Substitutions in an antibody Fv against a RelE/ParE family toxin

A tryptophan on a strand stands out in an otherwise helical site, where aromatic and aliphatic side chains are bordered by basic and acidic ones. The site belongs to our target, a type II toxin-antitoxin system RelE/ParE family toxin from Cytophagales. Every structure here, and every effect on binding, is predicted by computation and has not been measured.

Target sequence: MALQIIWTDEAKEEFRQTVAYLLDAFGDEVTEKHTDKLYHTLETLSQMPFIGKRHAEVPAIRQQVVRPYTVVCYTVVEEFLVVVNLKDSRKGGR

Starting Fv: VH: QVQLQESGPGLVKPSETLSVTCTVSGGSTTGTLYAWGWIRQPPGKGLEWIGSIHPIFGTNYNPSLKSRVTISVDTSKNQFSLKLSSVTAADTAVYYCARAKMFFGSRSTGGYYYGFDHWGQGTLVTVSS VL: DIQMTQSPSTLSASVGDSVTITCRASQSISNALAWYQQKPGKAPKLLIYKASKLQSGVPSRFSGSGSGTEFTLTISSLQPDDFATYYCQQGDSSSVTFGQGTKLEIK

The predicted pose of the binder on its target:
């Protein structure tokens, strides 16, 4: 059964920052393609939440790369898939 | 190319609920770069935004209508809908559905719509006994 | 709520003229302003977004300028097809508002 996706306020703000950066740097087409890819990744995670790599230091957190710009950090709480953070995949692992 | 089409009853009785559905083709209601909005225009008058829905940020409603408005999305049908409760003659208008590309400025400026770049043809809804 | 005030309410002009329509916001909206053209019986058509960006398919005789609280739409070398009503719109995602409209009539 697909989990319900919810976003923390921090993750929403990081999404805003990601979109603003991509629009300024690469324009509409690249940004739309990436945000579509992000959405499809979240749909997959909502159905198969345990495919993301566990965070080494906080095992309840899982990570999924959305190439080339984003790492989705998420956790599962009851029937919810909680998007905790979006990180810039180009700034390295930490 | 994205196309939007409104459908619903053209006549609604006072105190009842006005309901209009927008069918989206040539694009998807799940895209997170877009918000999906409802705008109305009483005959011979200007445009009034009713509200919008975004996959991540949820709904935003015109404060003057907020207590009576519900906007929802059915992603399986690629549709979004407007319900406006407790209607009066003042709610008689052409109802448009439209798509807006979201843009997000710096943190200090917040988020804004670019503008509604695709509109349906509009559907007249008359409130009359 | 951010109020948008257009001026003039009605503008008469001839084919070939250049005209300017002004829109004022009650508080700063940065460049988050759009302009629309609407003809009777038809949906509005987006002309300008982000205050000055021309929407795809819109003739270059349309241009927009301004930021903050004061914005203009300029239509150079008016064509018969340009006689319509024009609306500005501020794009705050929490509370969208439109100007009251400017009717551009043939003189």
């Amino acid at each position: 059964m697909a989990l319900q996706i919810i976003w923390t306020d921090e993750a929403k703000e990081e999404f805003r920052q990601t979109v603003a950066y991509l629009l300024d740097a690469f324009g509409d087409e690249v940004t739309e393609k990436h945000t579509d890819k992000l959405y499809h990744t979240l749909e997959t995670l909502s159905q198969m939440p345990f495919i993301g790599k566990r965070h080494a230091e906080v095992p309840a957190i899982r990570q999924q790369v959305v190439r080339p710009y984003t790492v989705v950090c998420y956790t599962v709480v009851e029937e919810f898939l909680v998007v905790v953070n979006l990180k810039d995949s180009r700034k390295g692992g930490r | 190319q994205v196309q939007l089409q409104e459908s619903g009853p053209g006549l609604v009785k006072p105190s009842e609920t006005l309901s209009v559905t927008c069918t989206v083709s040539g694009g998807s209601t799940t895209g997170t770069l877009y918000a999906w909005g409802w705008i109305r225009q009483p005959p011979g008058k200007g445009l009034e935004w009713i509200g919008s829905i975004h996959p991540i940020f949820g709904t935003n409603y015109n404060p003057s209508l907020k207590s009576r408005v519900t906007i929802s999305v059915d992603t399986s049908k690629n549709q979004f809908s407007l319900k406006l409760s407790s209607v009066t003659a003042a709610d008689t208008a052409v109802y448009y559905c439209a798509r807006a590309k979201m843009f997000f400025g710096s943190r200090s400026t917040g988020g804004y719509y670019y503008g509604f770049d695709h509109w349906g043809q509009g559907t007249l809804v008359t409130v009359s006994s | 709520d951010i109020q948008m005030t257009q001026s003039p309410s009605t503008l008469s002009a001839s084919v070939g003229d250049s005209v300017t329509i002004t829109c004022r916001a009650s508080q700063s909206i940065s460049n988050a302003l759009a302009w629309y053209q609407q003809k009777p019986g038809k949906a509005p058509k987006l002309l300008i977004y982000k205050a000055s960006k021309l929407q795809s398919g819109v003739p270059s005789r349309f241009s927009g300028s301004g930021s903050g609280t004061e914005f203009t739409l300029t239509i150079s070398s008016l064509q018969p097809d340009d006689f319509a009503t024009y609306y500005c719109q501020q794009g705050d995602s929490s509370s969208v508002t439109f100007g009251q409209g400017t009717k551009l009539e043939i003189k």

Residues are numbered sequentially along each chain, without an antibody numbering scheme. Those labelled VH or VL belong to the Fv.

At the start, VH makes the contacts. In CDR-H1, VH Thr30 and Thr32 rest against target Tyr39, and VH Thr32 also reaches target Phe15. VH Leu33 and Tyr34 lie against target Glu32, with the tyrosine hydrogen-bonded to it. In CDR-H2, VH Ile56 meets target Trp7 and Phe15, while VH Phe57 covers target Lys12, Phe15 and Arg16. In CDR-H3, VH Phe104 lies along target Arg16, Val19 and Ala20, and VH Lys101 and Arg107 form salt bridges with target Asp28 and Glu13, respectively. Each mutant is made from, and compared with, the best design so far, which we call the baseline.

1. VH Leu33 to Glu is predicted to bind much more weakly. The leucine lies against target Glu32, whereas the glutamate, in a different pose, touches target Tyr39 and comes close to the like charge of target Asp36. A carboxylate is probably unwelcome beside this acidic stretch of helix.

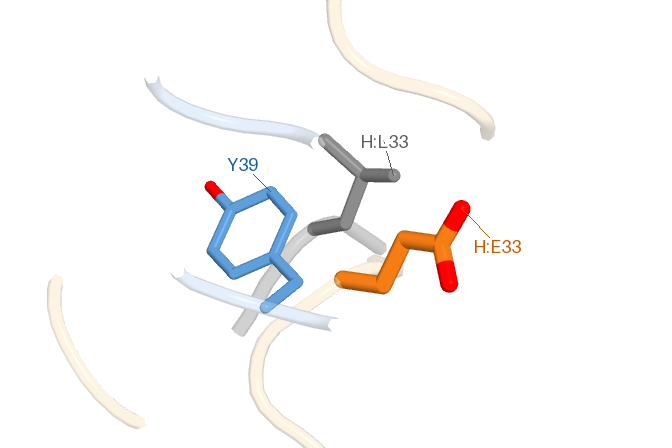
VH Leu33 to Glu near target Tyr39, with the old binder laid onto the new pose, the old side chain gray, the new one orange and the target blue. Here and below, any dashes link polar atoms that lie close in one sampled model; the text counts only contacts that most of the models share.

2. With VH Tyr34 to Leu and VH Gly105 to Tyr, predicted binding is weaker. Leucine has no hydroxyl to offer target Glu32, and both the hydrogen bond and the packing there disappear. CDR-H3 position 105 has no lasting contact before or after. VH Leu33 picks up target Val19 and Thr35, and VH Phe104 picks up target Leu23, evidently without making up the loss. The missing tyrosine is the likelier cause, though the pair does not isolate it.

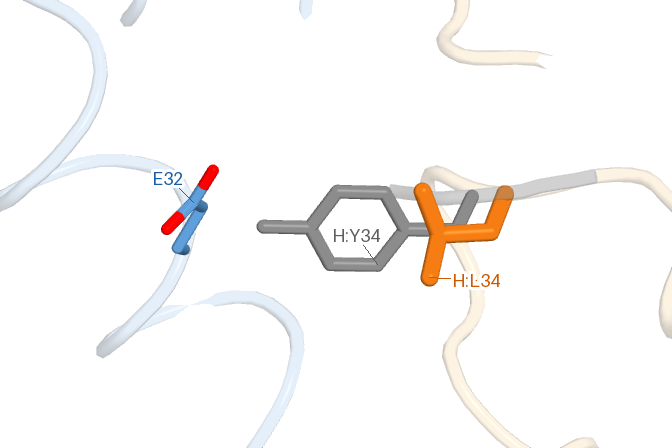
VH Tyr34 to Leu, shown with target Glu32.

3. Combining VH Thr30 to Leu with VH Phe104 to Gln gives an Fv expected to bind more weakly. The leucine keeps the threonine's contact with target Tyr39. The glutamine retains target Ala20 but lets go of Arg16 and Val19 on the same helix. A broad ring probably covers this largely nonpolar surface better than a flexible amide does, although either substitution could contribute.

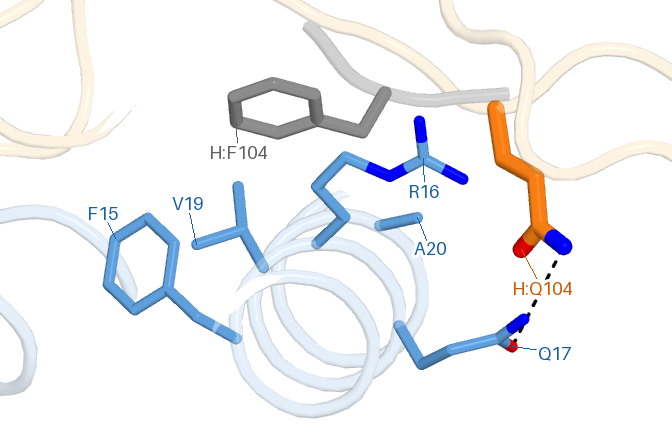
VH Phe104 to Gln, shown with target Phe15, Arg16, Gln17, Val19 and Ala20.

4. The mutant carrying VH Thr30 to Tyr and VH Thr32 to Lys is predicted to bind far more weakly. Both threonines touch target Tyr39 in the baseline, and VH Thr32 also meets target Phe15. The mutant has no reliable placement on the target, so we cannot read new contacts. Crowding by the tyrosine and a charge pushed against aromatic rings are both plausible explanations.

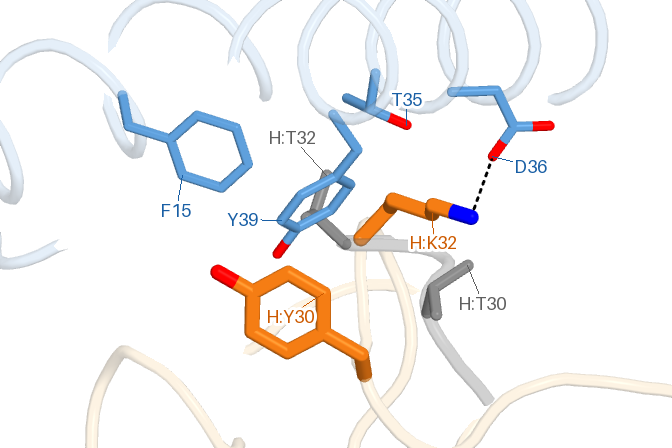
VH Thr30 to Tyr and VH Thr32 to Lys, shown with target Phe15, Thr35, Asp36 and Tyr39.

5. VH Tyr34 to Lys together with VH Phe57 to Asp makes predicted binding much weaker. The Fv adopts another pose, in which the lysine hydrogen-bonds to target Tyr39 instead of pairing with target Glu32. The aspartate forms a salt bridge with target Arg16, but the ring's packing against target Lys12, Phe15 and Arg16 is gone. Charges that look complementary seem a poor exchange for these aromatic side chains.

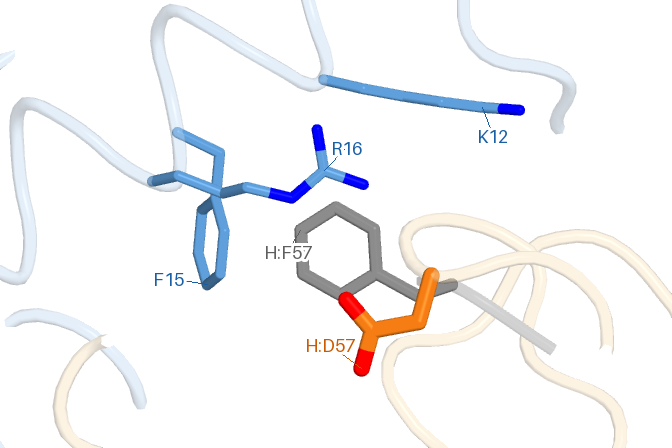
VH Phe57 to Asp, shown with target Lys12, Phe15 and Arg16.

6. On its own, VH Tyr34 to Thr is predicted to bind much more weakly. Threonine keeps a hydroxyl, but on a far shorter side chain, and it makes no stable contact with the target. The pose shifts, separating VH Thr32 from target Phe15 and breaking the salt bridge between VH Lys101 and target Asp28, while VH Phe104 gains target Leu23. This isolates the tyrosine's importance and suggests that its reach to target Glu32 helps hold neighbouring contacts in register.

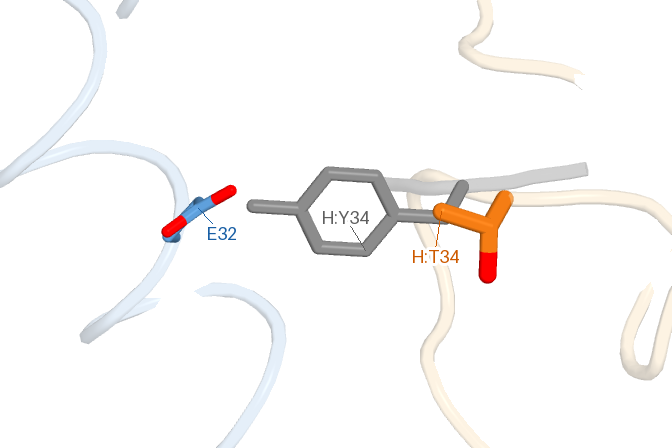
VH Tyr34 to Thr, shown with target Glu32.

7. For VH Phe57 to Glu plus VH Arg107 to Tyr, the prediction is weaker binding. The glutamate lies against target Arg16 and forms a salt bridge with it, but gives up target Lys12 and Phe15, the latter now touched by VH His54. The tyrosine loses the arginine's salt bridge to target Glu13 and finds no replacement. One ion pair is thus traded for another while nonpolar contact is lost, and either change may bear the cost.

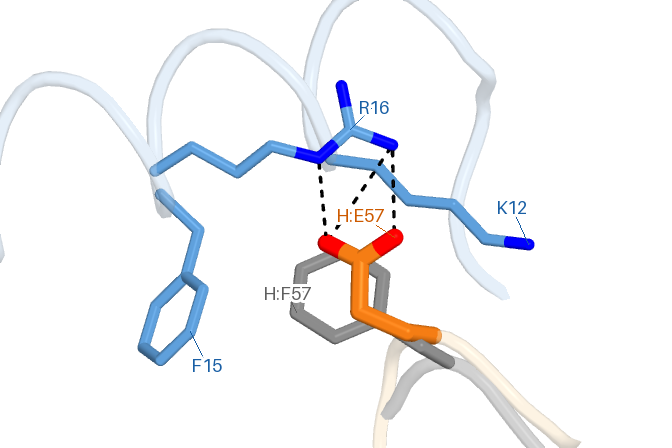
VH Phe57 to Glu, shown with target Lys12, Phe15 and Arg16.

8. When VH Leu33 to Gly accompanies VH Tyr34 to Phe, the Fv is predicted to bind far more weakly. No dependable pose emerges. Glycine removes a side chain that rests on target Glu32, and phenylalanine removes the hydroxyl that can hydrogen-bond to it. Since the glycine may also loosen CDR-H1, we cannot say what the hydroxyl alone is worth.

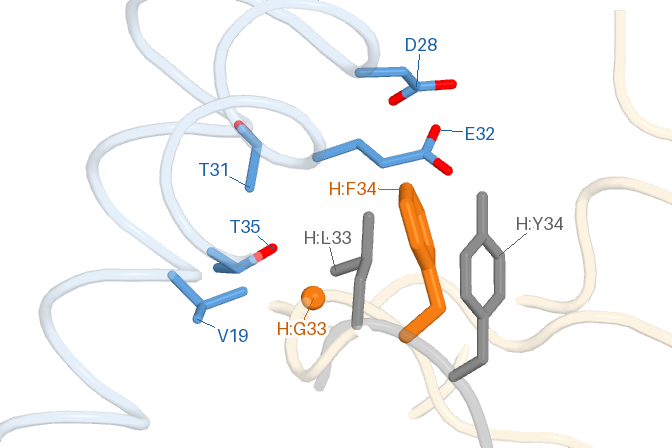
VH Leu33 to Gly and VH Tyr34 to Phe, shown with target Val19, Asp28, Thr31, Glu32 and Thr35.

9. VH Thr32 to Lys, this time with VH Phe104 to Val, is expected to bind much more weakly. The lysine keeps target Tyr39 but loses Phe15, and the valine keeps target Ala20 but loses Arg16 and Val19. As the pose moves, VH Met102 reaches target Val19, while VH Thr30 leaves target Tyr39 and VH Tyr34 leaves target Glu32. Lysine may be too polar for its spot and valine too small, but their effects cannot be separated.

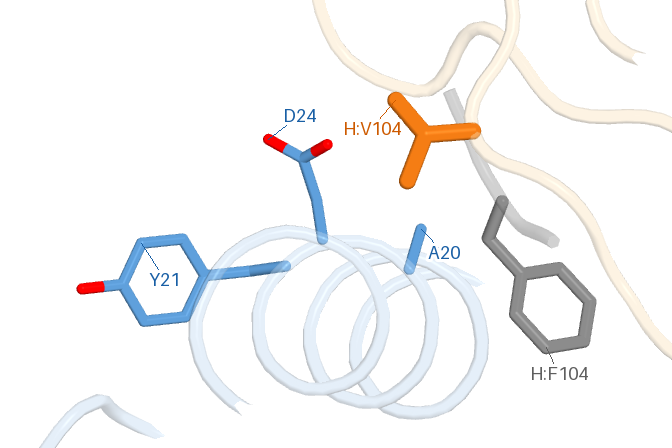
VH Phe104 to Val with target Ala20, Tyr21 and Asp24, the old binder laid onto the new pose.

10. VH Ser108 to Pro with VH Tyr112 to Glu is predicted to bind more tightly. Neither original CDR-H3 residue holds a contact with the target. The glutamate now forms a salt bridge with target Arg16, and unlike the acids at VH position 57, it does so without sacrificing a contacting ring. The proline makes no lasting contact but could stiffen the loop, so the credit may be shared. Both substitutions enter the baseline.

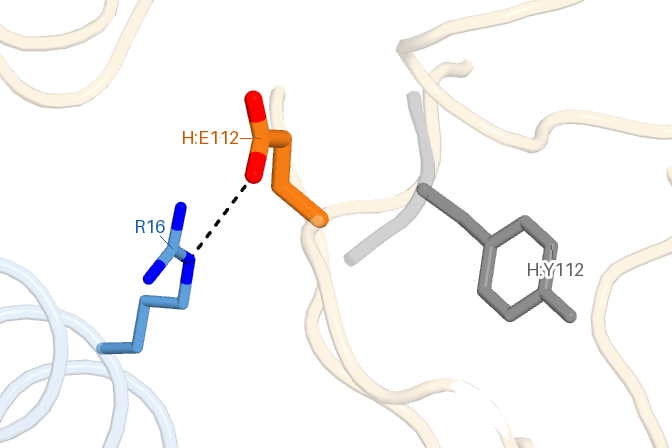
VH Tyr112 to Glu, shown with target Arg16.

11. Predicted binding becomes much weaker with VH Phe57 to Val alone. The phenylalanine spans target Phe15 and the side chains of target Lys12 and Arg16, while valine maintains none of these contacts. Hydrophobicity alone is apparently insufficient. The position seems to need the reach and flat face of a ring, which also fits the results with aspartate and glutamate.

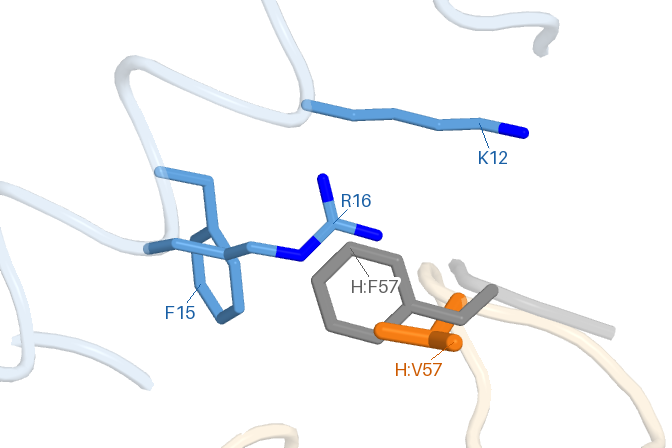
VH Phe57 to Val, shown with target Lys12, Phe15 and Arg16.

12. The pair VH Ile56 to Thr and VL Tyr49 to His is predicted to bind far more weakly. In the current baseline the isoleucine nestles against target Trp7, Lys12 and Phe15, whereas the VL framework tyrosine has no persistent target contact. The mutant cannot be placed with confidence. A smaller, more polar side chain beside the target's aromatic rings is the natural suspect, though the VL change could act indirectly.

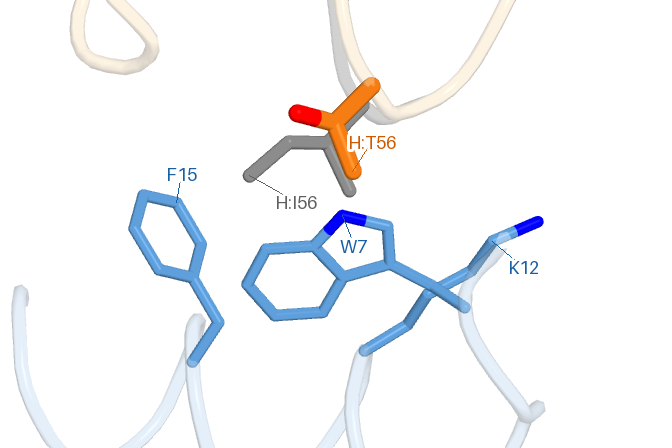
VH Ile56 to Thr with target Trp7, Lys12 and Phe15, the mutant laid onto the earlier design's pose.

13. With VH Ile56 to Asn and VH Gly111 to Lys, we again have a prediction of much weaker binding. The pose is too uncertain to assign contacts. Asparagine puts an amide where isoleucine meets target Trp7 and Phe15, and lysine puts a positive charge where glycine only grazes target Arg16. Poorer nonpolar packing and charge repulsion could each be responsible.

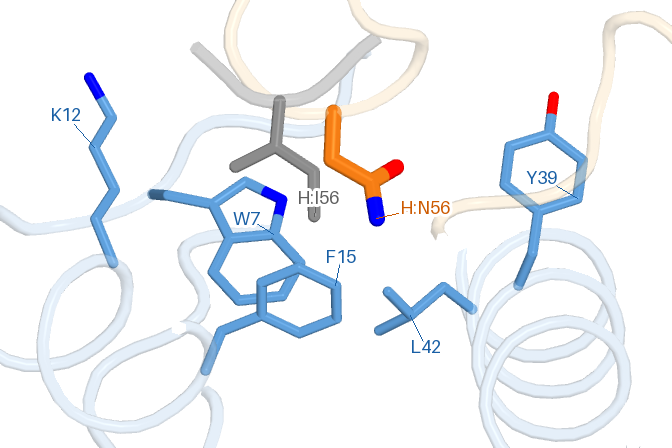
VH Ile56 to Asn, shown with target Trp7, Lys12, Phe15, Tyr39 and Leu42.

14. VH Thr32 to Leu and VH Thr109 to Gly yield a mutant expected to bind more tightly. Leucine preserves the contacts with target Phe15 and Tyr39 and extends to target Leu38, suggesting a hydrophobic recess that threonine underfills and lysine does not suit. In CDR-H3, where VH Thr109 had no stable contact, the glycine backbone hydrogen-bonds to target Arg16, perhaps helped by its conformational freedom. Either could account for the gain, and both are carried forward.

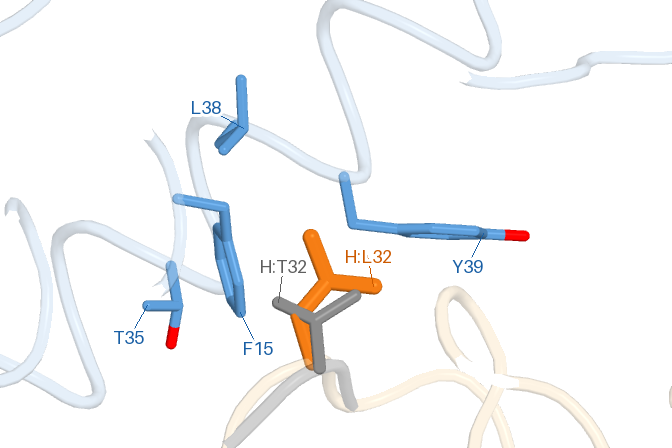
VH Thr32 to Leu, shown with target Phe15, Thr35, Leu38 and Tyr39.

15. The single substitution VH Gly31 to Arg is predicted to bind more tightly. Glycine only brushes target Asp36, whereas arginine forms salt bridges with both target Glu32 and Asp36. These acids sit one helical turn apart, a spacing that suits a long side chain ending in a broad positive group. Opposite charge probably explains the gain, mirroring the glutamate at VH position 33. The arginine joins the baseline.

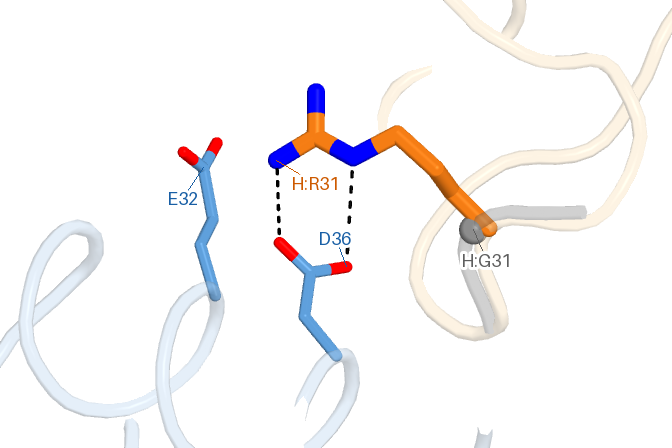
VH Gly31 to Arg, shown with target Glu32 and Asp36.

16. VH Ile56 to Phe is predicted to bind more weakly. The ring touches target Tyr39 instead of the isoleucine's partners, target Trp7, Lys12 and Phe15. VH Leu32 and Phe57 now meet target Trp7, and VH Leu33 reaches target Val19, but the rearrangement does not compensate. Taken with the threonine and asparagine mutants, this suggests that the position needs the right shape as well as nonpolar character.

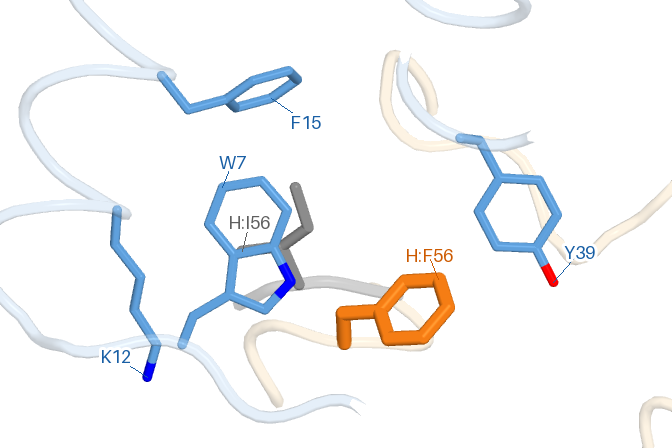
VH Ile56 to Phe, shown with target Trp7, Lys12, Phe15 and Tyr39.

The best design overall is mutant 15, which carries Gly31 to Arg, Thr32 to Leu, Ser108 to Pro, Thr109 to Gly and Tyr112 to Glu, all in VH. It is predicted to bind far more tightly than the starting Fv, with a confidently modelled interface. In this model VL Tyr49 hydrogen-bonds to target Asp28, while the VH Gly109 hydrogen bond and the VH Arg107 salt bridge are no longer among the contacts.

Final Fv: VH: QVQLQESGPGLVKPSETLSVTCTVSGGSTTRLLYAWGWIRQPPGKGLEWIGSIHPIFGTNYNPSLKSRVTISVDTSKNQFSLKLSSVTAADTAVYYCARAKMFFGSRPGGGEYYGFDHWGQGTLVTVSS VL: DIQMTQSPSTLSASVGDSVTITCRASQSISNALAWYQQKPGKAPKLLIYKASKLQSGVPSRFSGSGSGTEFTLTISSLQPDDFATYYCQQGDSSSVTFGQGTKLEIK

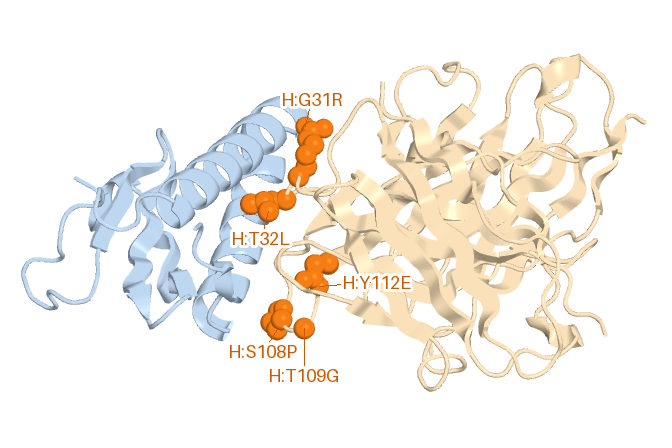
The whole final complex, with the target pale blue, the Fv pale orange and the side chains that differ from the start as orange spheres.

The predictions favor a binder that covers the target's nonpolar surface with well-fitted side chains. That means leucine at VH 32 against target Phe15, Leu38 and Tyr39, isoleucine at VH 56 against target Trp7 and Phe15, and phenylalanine at VH 57 across target Lys12, Phe15 and Arg16. Leucine at VH 33 and tyrosine at VH 34 are favored against target Glu32, as is phenylalanine at VH 104 over target Arg16 and Val19, though that position changes only in paired substitutions.

Around this core, the predictions favor complementary charges at positions that otherwise contribute little contact: arginine at VH 31 for target Glu32 and Asp36, and probably glutamate at VH 112 for target Arg16, with VH Lys101 still paired to target Asp28. They disfavor an acid near target Asp36, lysine at VH 32, a polar or bulkier residue at VH 56, and shrinking a contacting aromatic side chain or trading it for a salt bridge.